# Design review: a minibinder against a Marinobacter DUF192 protein

The target is a DUF192 domain-containing protein from Marinobacter, and the binder has 71 residues.

Target sequence: MNHRVSHQIITRDRDGRVISSPLQLATSFTTRLRGLMGRRGLDPEEGLLLSPCSDIHTFGMKFAIDVIFLDKQLNVVGLRPECRPRRFFRGGRNAAIALETAAGRIAATGLEIGDTLRLSRTDSHG

Starting design: SDIDKFLEALEKVVEGSSPNIKKIFKDFKKYVEENENEDEVDVEPYLDAFENAPDPDPRVLIFLVTYPFSQ

Modelled complex:
């Protein structure tokens, strides 16, 4: 396995549908701080995964996003389409991870509560 | 919860603020806690109150837009 340049993706287990690619991981304070700051939007399949994360805020955002809350096993436990700026959004019971995607992605993929997602690494040579 | 951690962190920033800013925070915290069962909490009136206060606290304003959620 080549680890020099790798990109993460998220797929849906039941059919292999790509949910987010490329996927950025925000697991440290610094990467969470950077998140989507300064962005004007997300590409249609792009995603940001925040872990650990039970809730999110959109205080500094300038565009809407879709948010998918996952438990520790990557089961979808919450779906929040069209999250507008200047709000809190709760993941609810068992939320441990948040996946931030472009507005409309939930509808485009047909994600449902109870779907299981899979995190995979790709190998890219730069 | 991450919202609880956020409120705790903001409370520490507000400790150095004017009484007016502390009052805005107190009302903000109460509102968020009263809406603990809601999936979405619209806090725009409270963000507006911090931003438009006659005695704004720049440290609070910076905190609000920079605090990384999921601490």
């Amino acid at each position: 396995m080549n680890h020099r340049v790798s990109h993460q993706i998220i797929t849906r287990d039941r059919d292999g549908r790509v949910i987010s690619s490329p996927l950025q991981l925000a697991t440290s304070f610094t990467t969470r701080l950077r998140g989507l700051m300064g962005r004007r939007g997300l590409d249609p399949e792009e995603g940001l995964l925040l872990s650990p994360c039970s809730d999110i805020h959109t205080f500094g955002m300038k565009f809407a996003i879709d948010v998918i809350f996952l438990d520790k096993q990557l089961n979808v436990v919450g779906l929040r389409p069209e999250c507008r700026p200047r709000r809190f959004f709760r993941g609810g019971r068992n939320a441990a991870i948040a996946l931030e995607t472009a507005a409309g992605r939930i509808a485009a993929t047909g994600l449902e509560i109870g779907d299981t997602l899979r995190l995979s690494r790709t190998d890219s040579h730069g | 919860s991450d919202i609880d951690k956020f409120l705790e962190a903001l409370e520490k920033v507000v400790e150095g603020s004017s009484p007016n800013i502390k009052k805005i925070f107190k009302d903000f915290k109460k509102y968020v806690e009263e809406n603990e069962n809601e999936d979405e909490v619209d806090v725009e009136p409270y963000l507006d109150a911090f931003e438009n206060a006659p005695d704004p606290d720049p440290r609070v304003l910076i905190f609000l837009v920079t605090y990384p959620f999921s601490q």

The binder lays a short strand alongside target residues 86 to 90, with acidic side chains facing target Arg80, Arg86 and Arg87. Its helices gather around target Phe59 and Phe88, and both ends of its chain reach target Asp55. All structures and binding outcomes here are computed, not measured. Residues belong to the binder unless marked as the target's, and the parent sequence is the best design so far.

## The tail and the strand edge

The first candidate is Pro68Ala+Phe69His. Pro68 rests against target Phe29, Arg32 and Leu33, and Phe69 against target Asp55, Ile56, His57 and Phe88. Predicted affinity is lower than that of the parent sequence. Ala68 reaches only target Phe29, while His69 hydrogen-bonds to the target backbone but leaves target Phe88. Reduced nonpolar contact at either position may be responsible.

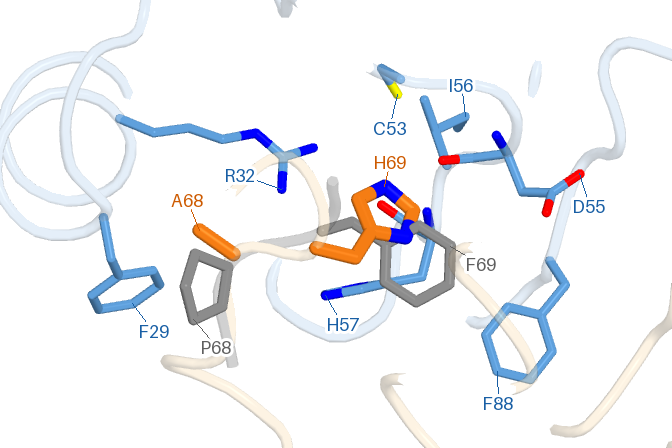
Pro68Ala+Phe69His near target Phe29, His57 and Phe88, with old side chains gray, new ones orange and target residues blue. Each close-up shows one of several predicted models, with close polar atoms joined by dashes; the description keeps to bonds found in a majority of the models.

Val32Asn+Glu44Tyr replaces a valine touching target Phe88 and a glutamate paired with target Arg86. As a result, much of the predicted affinity is lost. No reliable bound arrangement emerges, so the cost cannot be traced to either change.

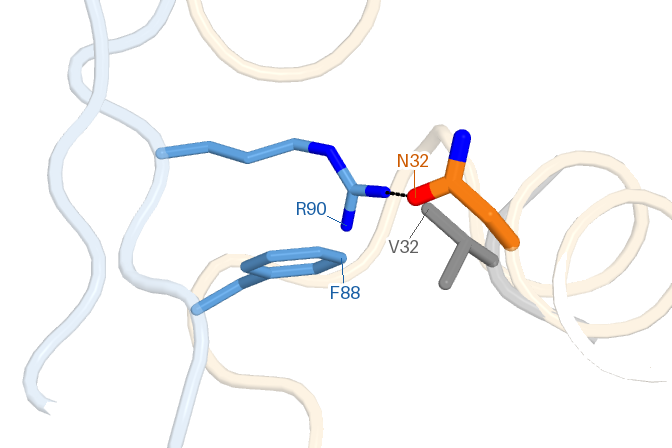
Val32Asn beside target Phe88 and Arg90.

Phe28Ala removes a ring that leans on target Phe88. Set against the parent sequence, this is a roughly equivalent binder in prediction. Ala28 makes no lasting target contact, which suggests that the ring is dispensable here.

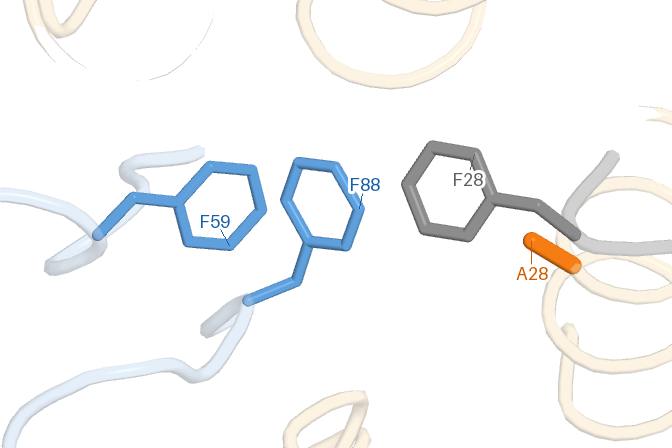
Phe28Ala beside target Phe59 and Phe88.

Asp42Tyr changes a strand residue that forms a salt bridge with target Arg87. Modelled affinity is lower. Tyrosine still touches the arginine but cannot pair with its charge, and Val43 loses its backbone bond to target Arg86. Both losses probably loosen the strand.

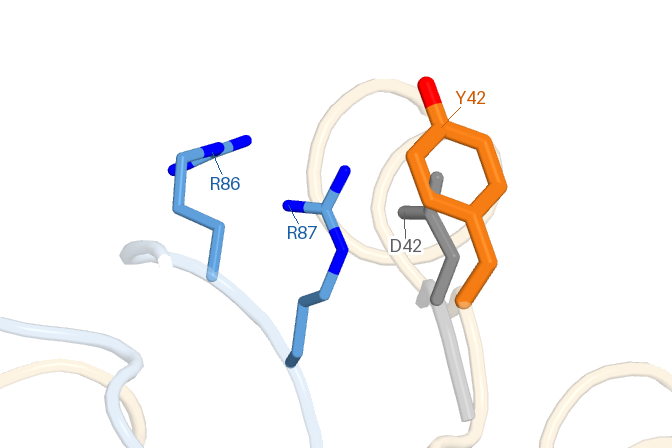
Asp42Tyr beside target Arg86 and Arg87.

Phe69Tyr adds a hydroxyl to the tail ring lying against target residues 55 to 57 and target Phe88. Predicted affinity is essentially neither gained nor lost. Tyr69 reaches target Leu50 and Cys53 and hydrogen-bonds to target Glu100, but leaves target Asp55 and Phe88, apparently an even trade.

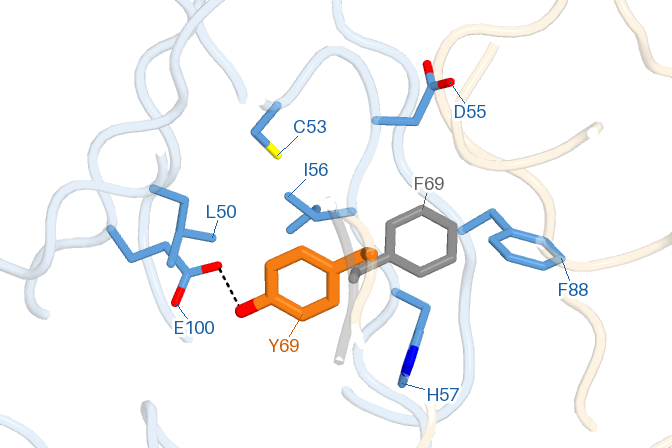
Phe69Tyr among target Leu50, Ile56, His57 and Glu100.

Val41Ile+Ile62Thr changes a strand residue whose backbone pairs with target Phe88, and a fourth-helix residue with no lasting target contact. This candidate is a stronger predicted binder and becomes the parent sequence. Ile41 now also presses against target Phe88, while Thr62 stays off the interface and the backbones of Val32, Asn35 and Glu38 release target Arg90. Fuller packing is a plausible reason for the gain, though neither change is tested alone.

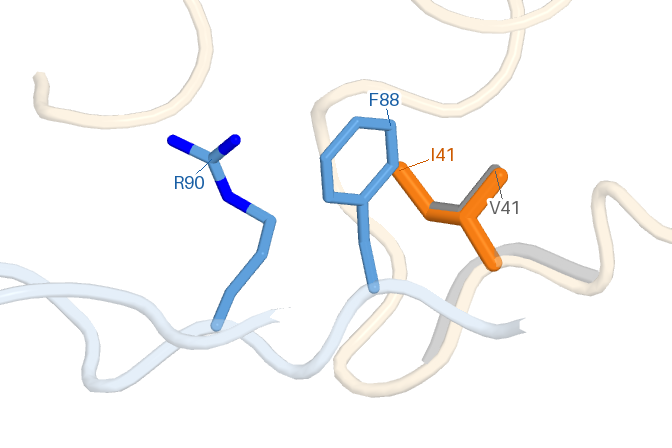
Val41Ile beside target Phe88 and Arg90.

## The amino terminus and the aromatic patch

Asp2Glu lengthens a first-helix residue that hydrogen-bonds to target Ser54 and Asp55. Computed affinity falls below that of the parent sequence. Glu2 touches target Asp55 without those bonds. Since the charge is unchanged, side-chain reach seems to matter.

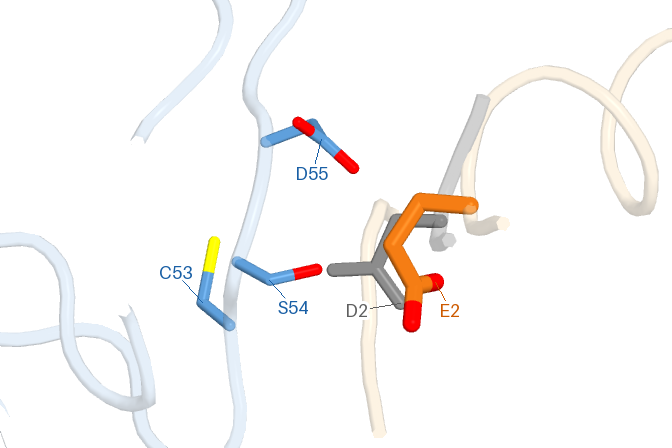
Asp2Glu beside target Ser54 and Asp55.

Phe28Tyr puts a hydroxyl on the second-helix ring next to target Phe88. The result is a large loss of predicted affinity. That contact survives, but Phe6 leaves target His57 and Leu64 leaves target Phe59. Given the tolerance for alanine in the starting design, the hydroxyl probably disturbs neighboring side chains through its bulk or polarity.

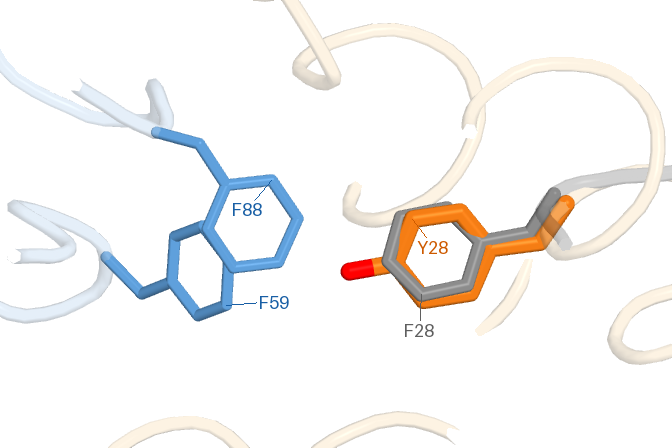
Phe28Tyr beside target Phe59 and Phe88.

Val43Ala trims a third-helix residue that touches target Phe59 and Phe88 and shares a backbone bond with target Arg86. The candidate is modelled as a stronger binder and is carried forward. Ala43 gives up only the target Phe88 contact, and Glu44 gains a backbone bond to target Arg86. The smaller side chain may let the two backbones settle closer together.

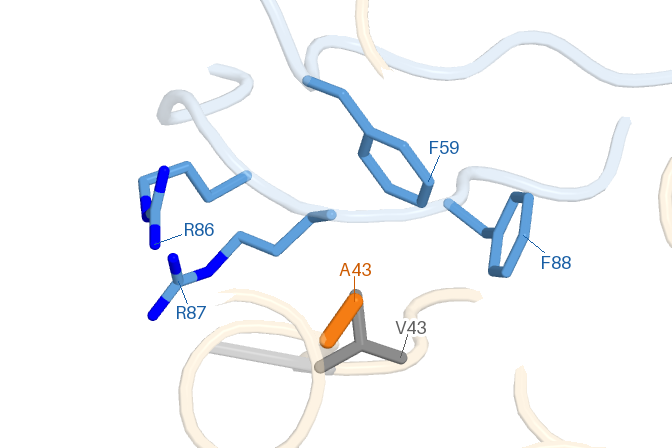
Val43Ala among target Phe59, Arg86 and Phe88.

## The arginine face

Asp39Trp+Asp42Tyr replaces the salt-bridge partners of target Arg80 and Arg87 with aromatic rings. Predicted affinity is far lower than that of the parent sequence. The binder cannot be placed with confidence. Lost charge pairing and added bulk are plausible causes, in keeping with the earlier cost of Asp42Tyr alone.

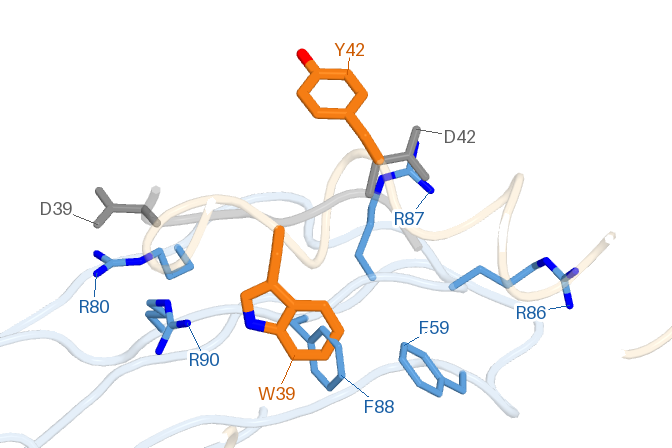
Asp39Trp+Asp42Tyr laid onto the parent's pose, near target Arg80 and Arg87.

Glu44Asp shortens an acid that meets target Arg86 through both side chain and backbone. Computed affinity is little altered as a result. Asp44 loses some packing but retains the salt bridge and backbone bond, so length appears unimportant here.

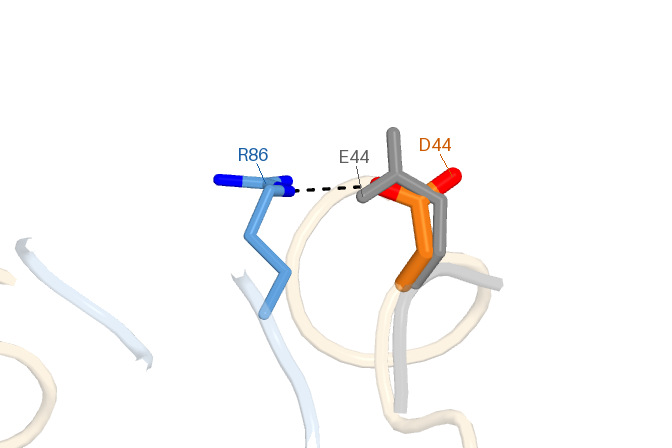
Glu44Asp beside target Arg86.

Glu44Ala removes that same charged partner of target Arg86 altogether. This candidate is expected to bind about as well as the parent sequence. Only the backbone bond remains, and Asp48 and Glu51 may be enough to balance the arginine.

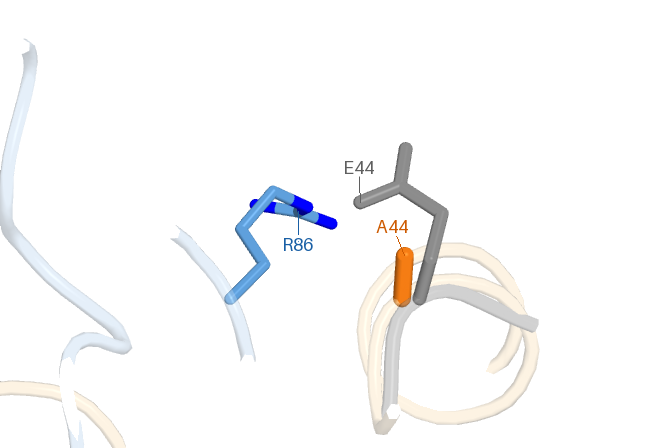
Glu44Ala beside target Arg86.

Asp48Glu lengthens another third-helix acid paired with target Arg86. Predicted affinity is about the same. Glu48 only grazes the arginine, suggesting that this salt bridge can also be spared.

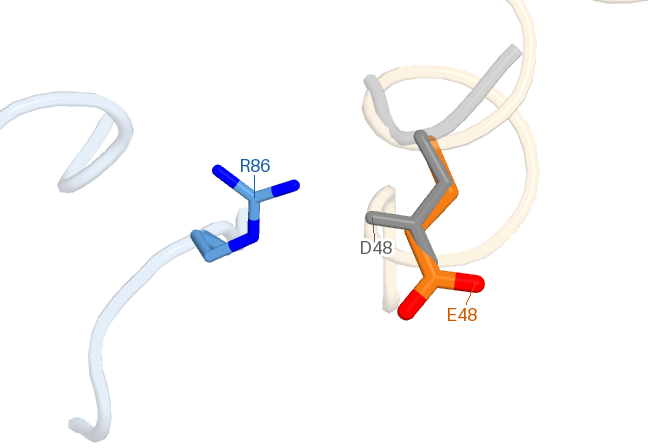
Asp48Glu beside target Arg86.

## The rim and the flanking helices

Thr66Ser removes a methyl group from a fourth-helix residue with no persistent target contact. Modelled affinity is neither appreciably gained nor lost. Ser66 also stays clear of the target, which likely explains the tolerance.

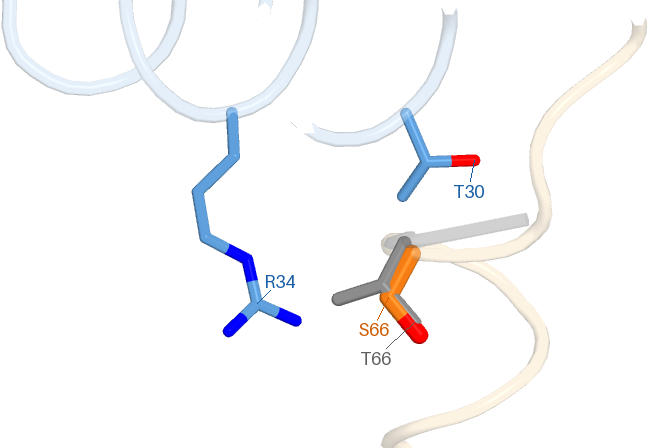
Thr66Ser with target Thr30 and Arg34.

Glu36Leu+Ile41Val changes a loop residue whose backbone bonds to target Arg90 and restores the original valine beside target Phe88. Set against the parent sequence, this is a far weaker predicted binder. Both positions keep their contacts and Ser70 gains some, so the contacts do not explain the drop.

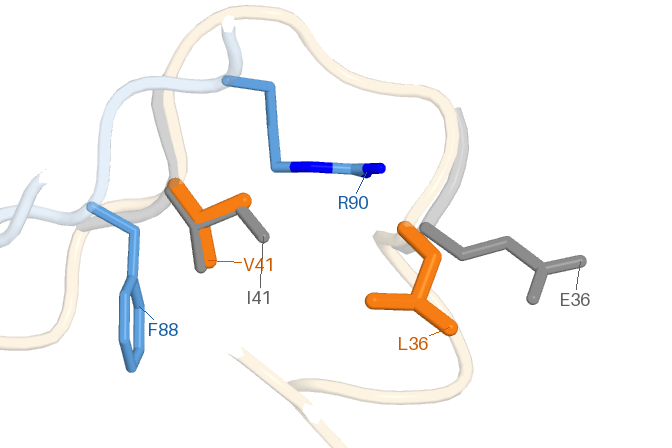
Glu36Leu+Ile41Val beside target Phe88 and Arg90.

Asp2Asn+Asp39Phe neutralizes the acid bonded to target Ser54 and Asp55, along with the one paired with target Arg80. Affinity is predicted to be lower. Asn2 keeps only part of the hydrogen-bond network, and Phe39 lies against target Arg80 and Arg90 without a salt bridge. Either loss could outweigh the removal of a like charge beside target Asp55.

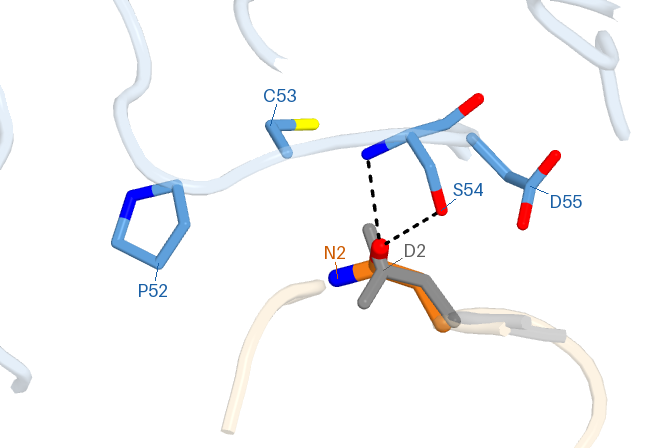
Asp2Asn beside target Ser54 and Asp55.

Asp2Val makes that partner of target Ser54 and Asp55 nonpolar. As a result, computed affinity is lost. Val2 holds on to target Asp55 but cannot form side-chain hydrogen bonds, and Ile3 and Phe69 also lose contacts. Aspartate appears to organize this corner of the interface.

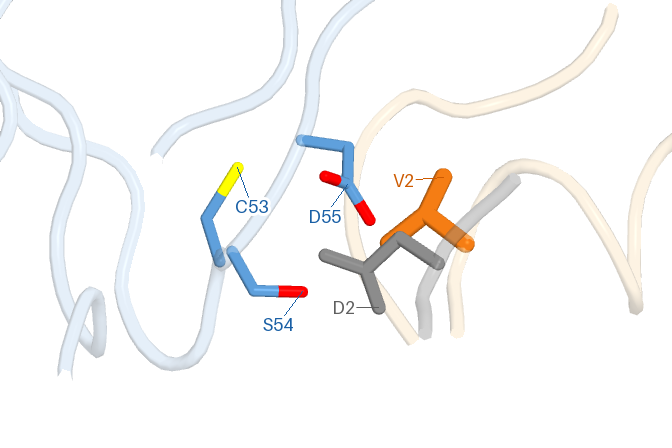
Asp2Val beside target Ser54 and Asp55.

Asp48Asn turns an acid paired with target Arg86 into an amide. The candidate is modelled as a roughly equivalent binder. A hydrogen bond replaces the salt bridge, again suggesting that this charge is optional.

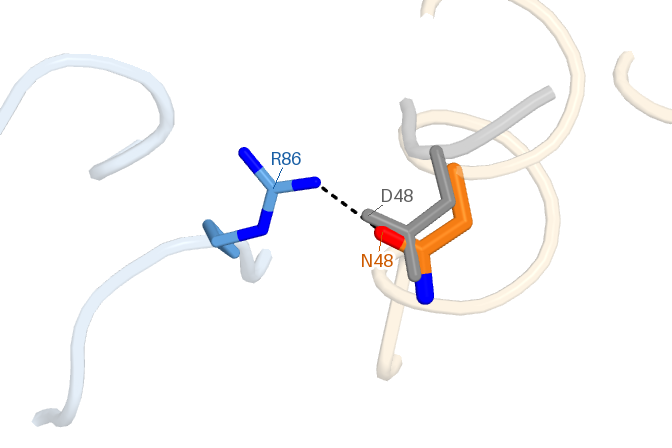
Asp48Asn beside target Arg86.

Ala43Asp+Pro68His changes the alanine against target Phe59 and a tail proline that now only brushes target Phe29. Predicted affinity is far lower than that of the parent sequence. No dependable complex emerges. Burying a charge against an aromatic ring is a likely problem, but the histidine may contribute.

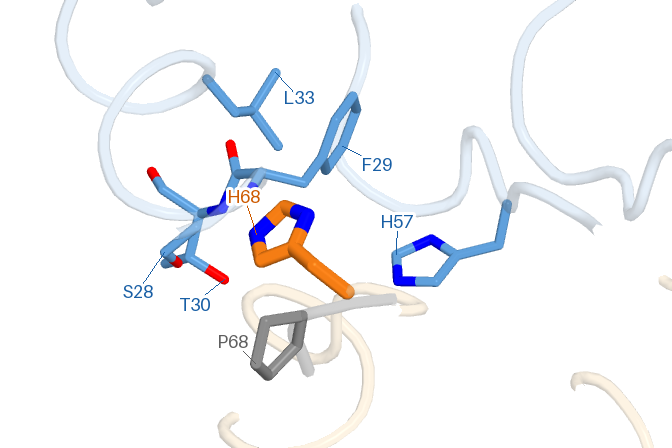
Pro68His laid onto the parent's pose, near target Phe29 and Leu33.

## What the target wants from a binder

The best design carries Val41Ile+Val43Ala+Ile62Thr. It is predicted to bind far better than the starting design, with a confidently modelled interface.

Final design: SDIDKFLEALEKVVEGSSPNIKKIFKDFKKYVEENENEDEIDAEPYLDAFENAPDPDPRVLTFLVTYPFSQ

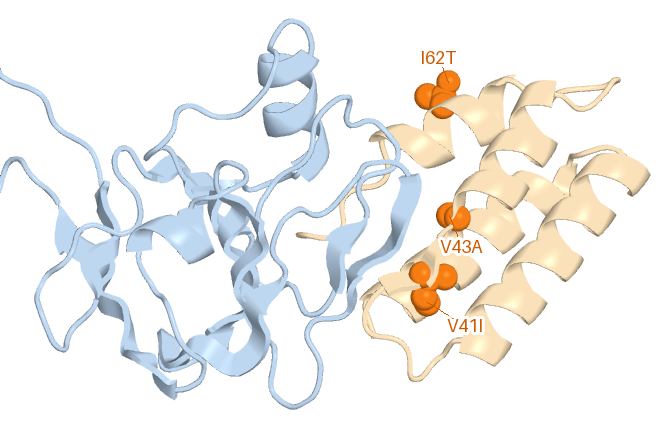
The whole final complex, with the target pale blue, the binder pale orange and side chains that differ from the start as orange spheres.

The predictions favor a backbone that pairs with target Arg86, Phe88 and Arg90, backed by nonpolar cover over target Phe59 and Phe88. Alanine suits position 43 better than valine, and isoleucine is favored at 41, although that evidence comes from paired changes. Ile3, Phe6, Leu47 and Leu64 add to this cover but are untested. Position 69 accepts phenylalanine or tyrosine.

Among polar positions, the predictions favor aspartate at 2 for its hydrogen bonds to target Ser54 and Asp55, and aspartate at 42 opposite target Arg87. Asp39, opposite target Arg80, is probably worth keeping too. Near target Arg86, either position 44 or 48 can give up its charge on its own.

The single changes to avoid, by prediction, are tyrosine at 28 or 42 and glutamate or valine at 2. Paired changes also suggest caution with polar residues at 32 and 43, aromatic residues at 39, leucine at 36 and histidine in the tail.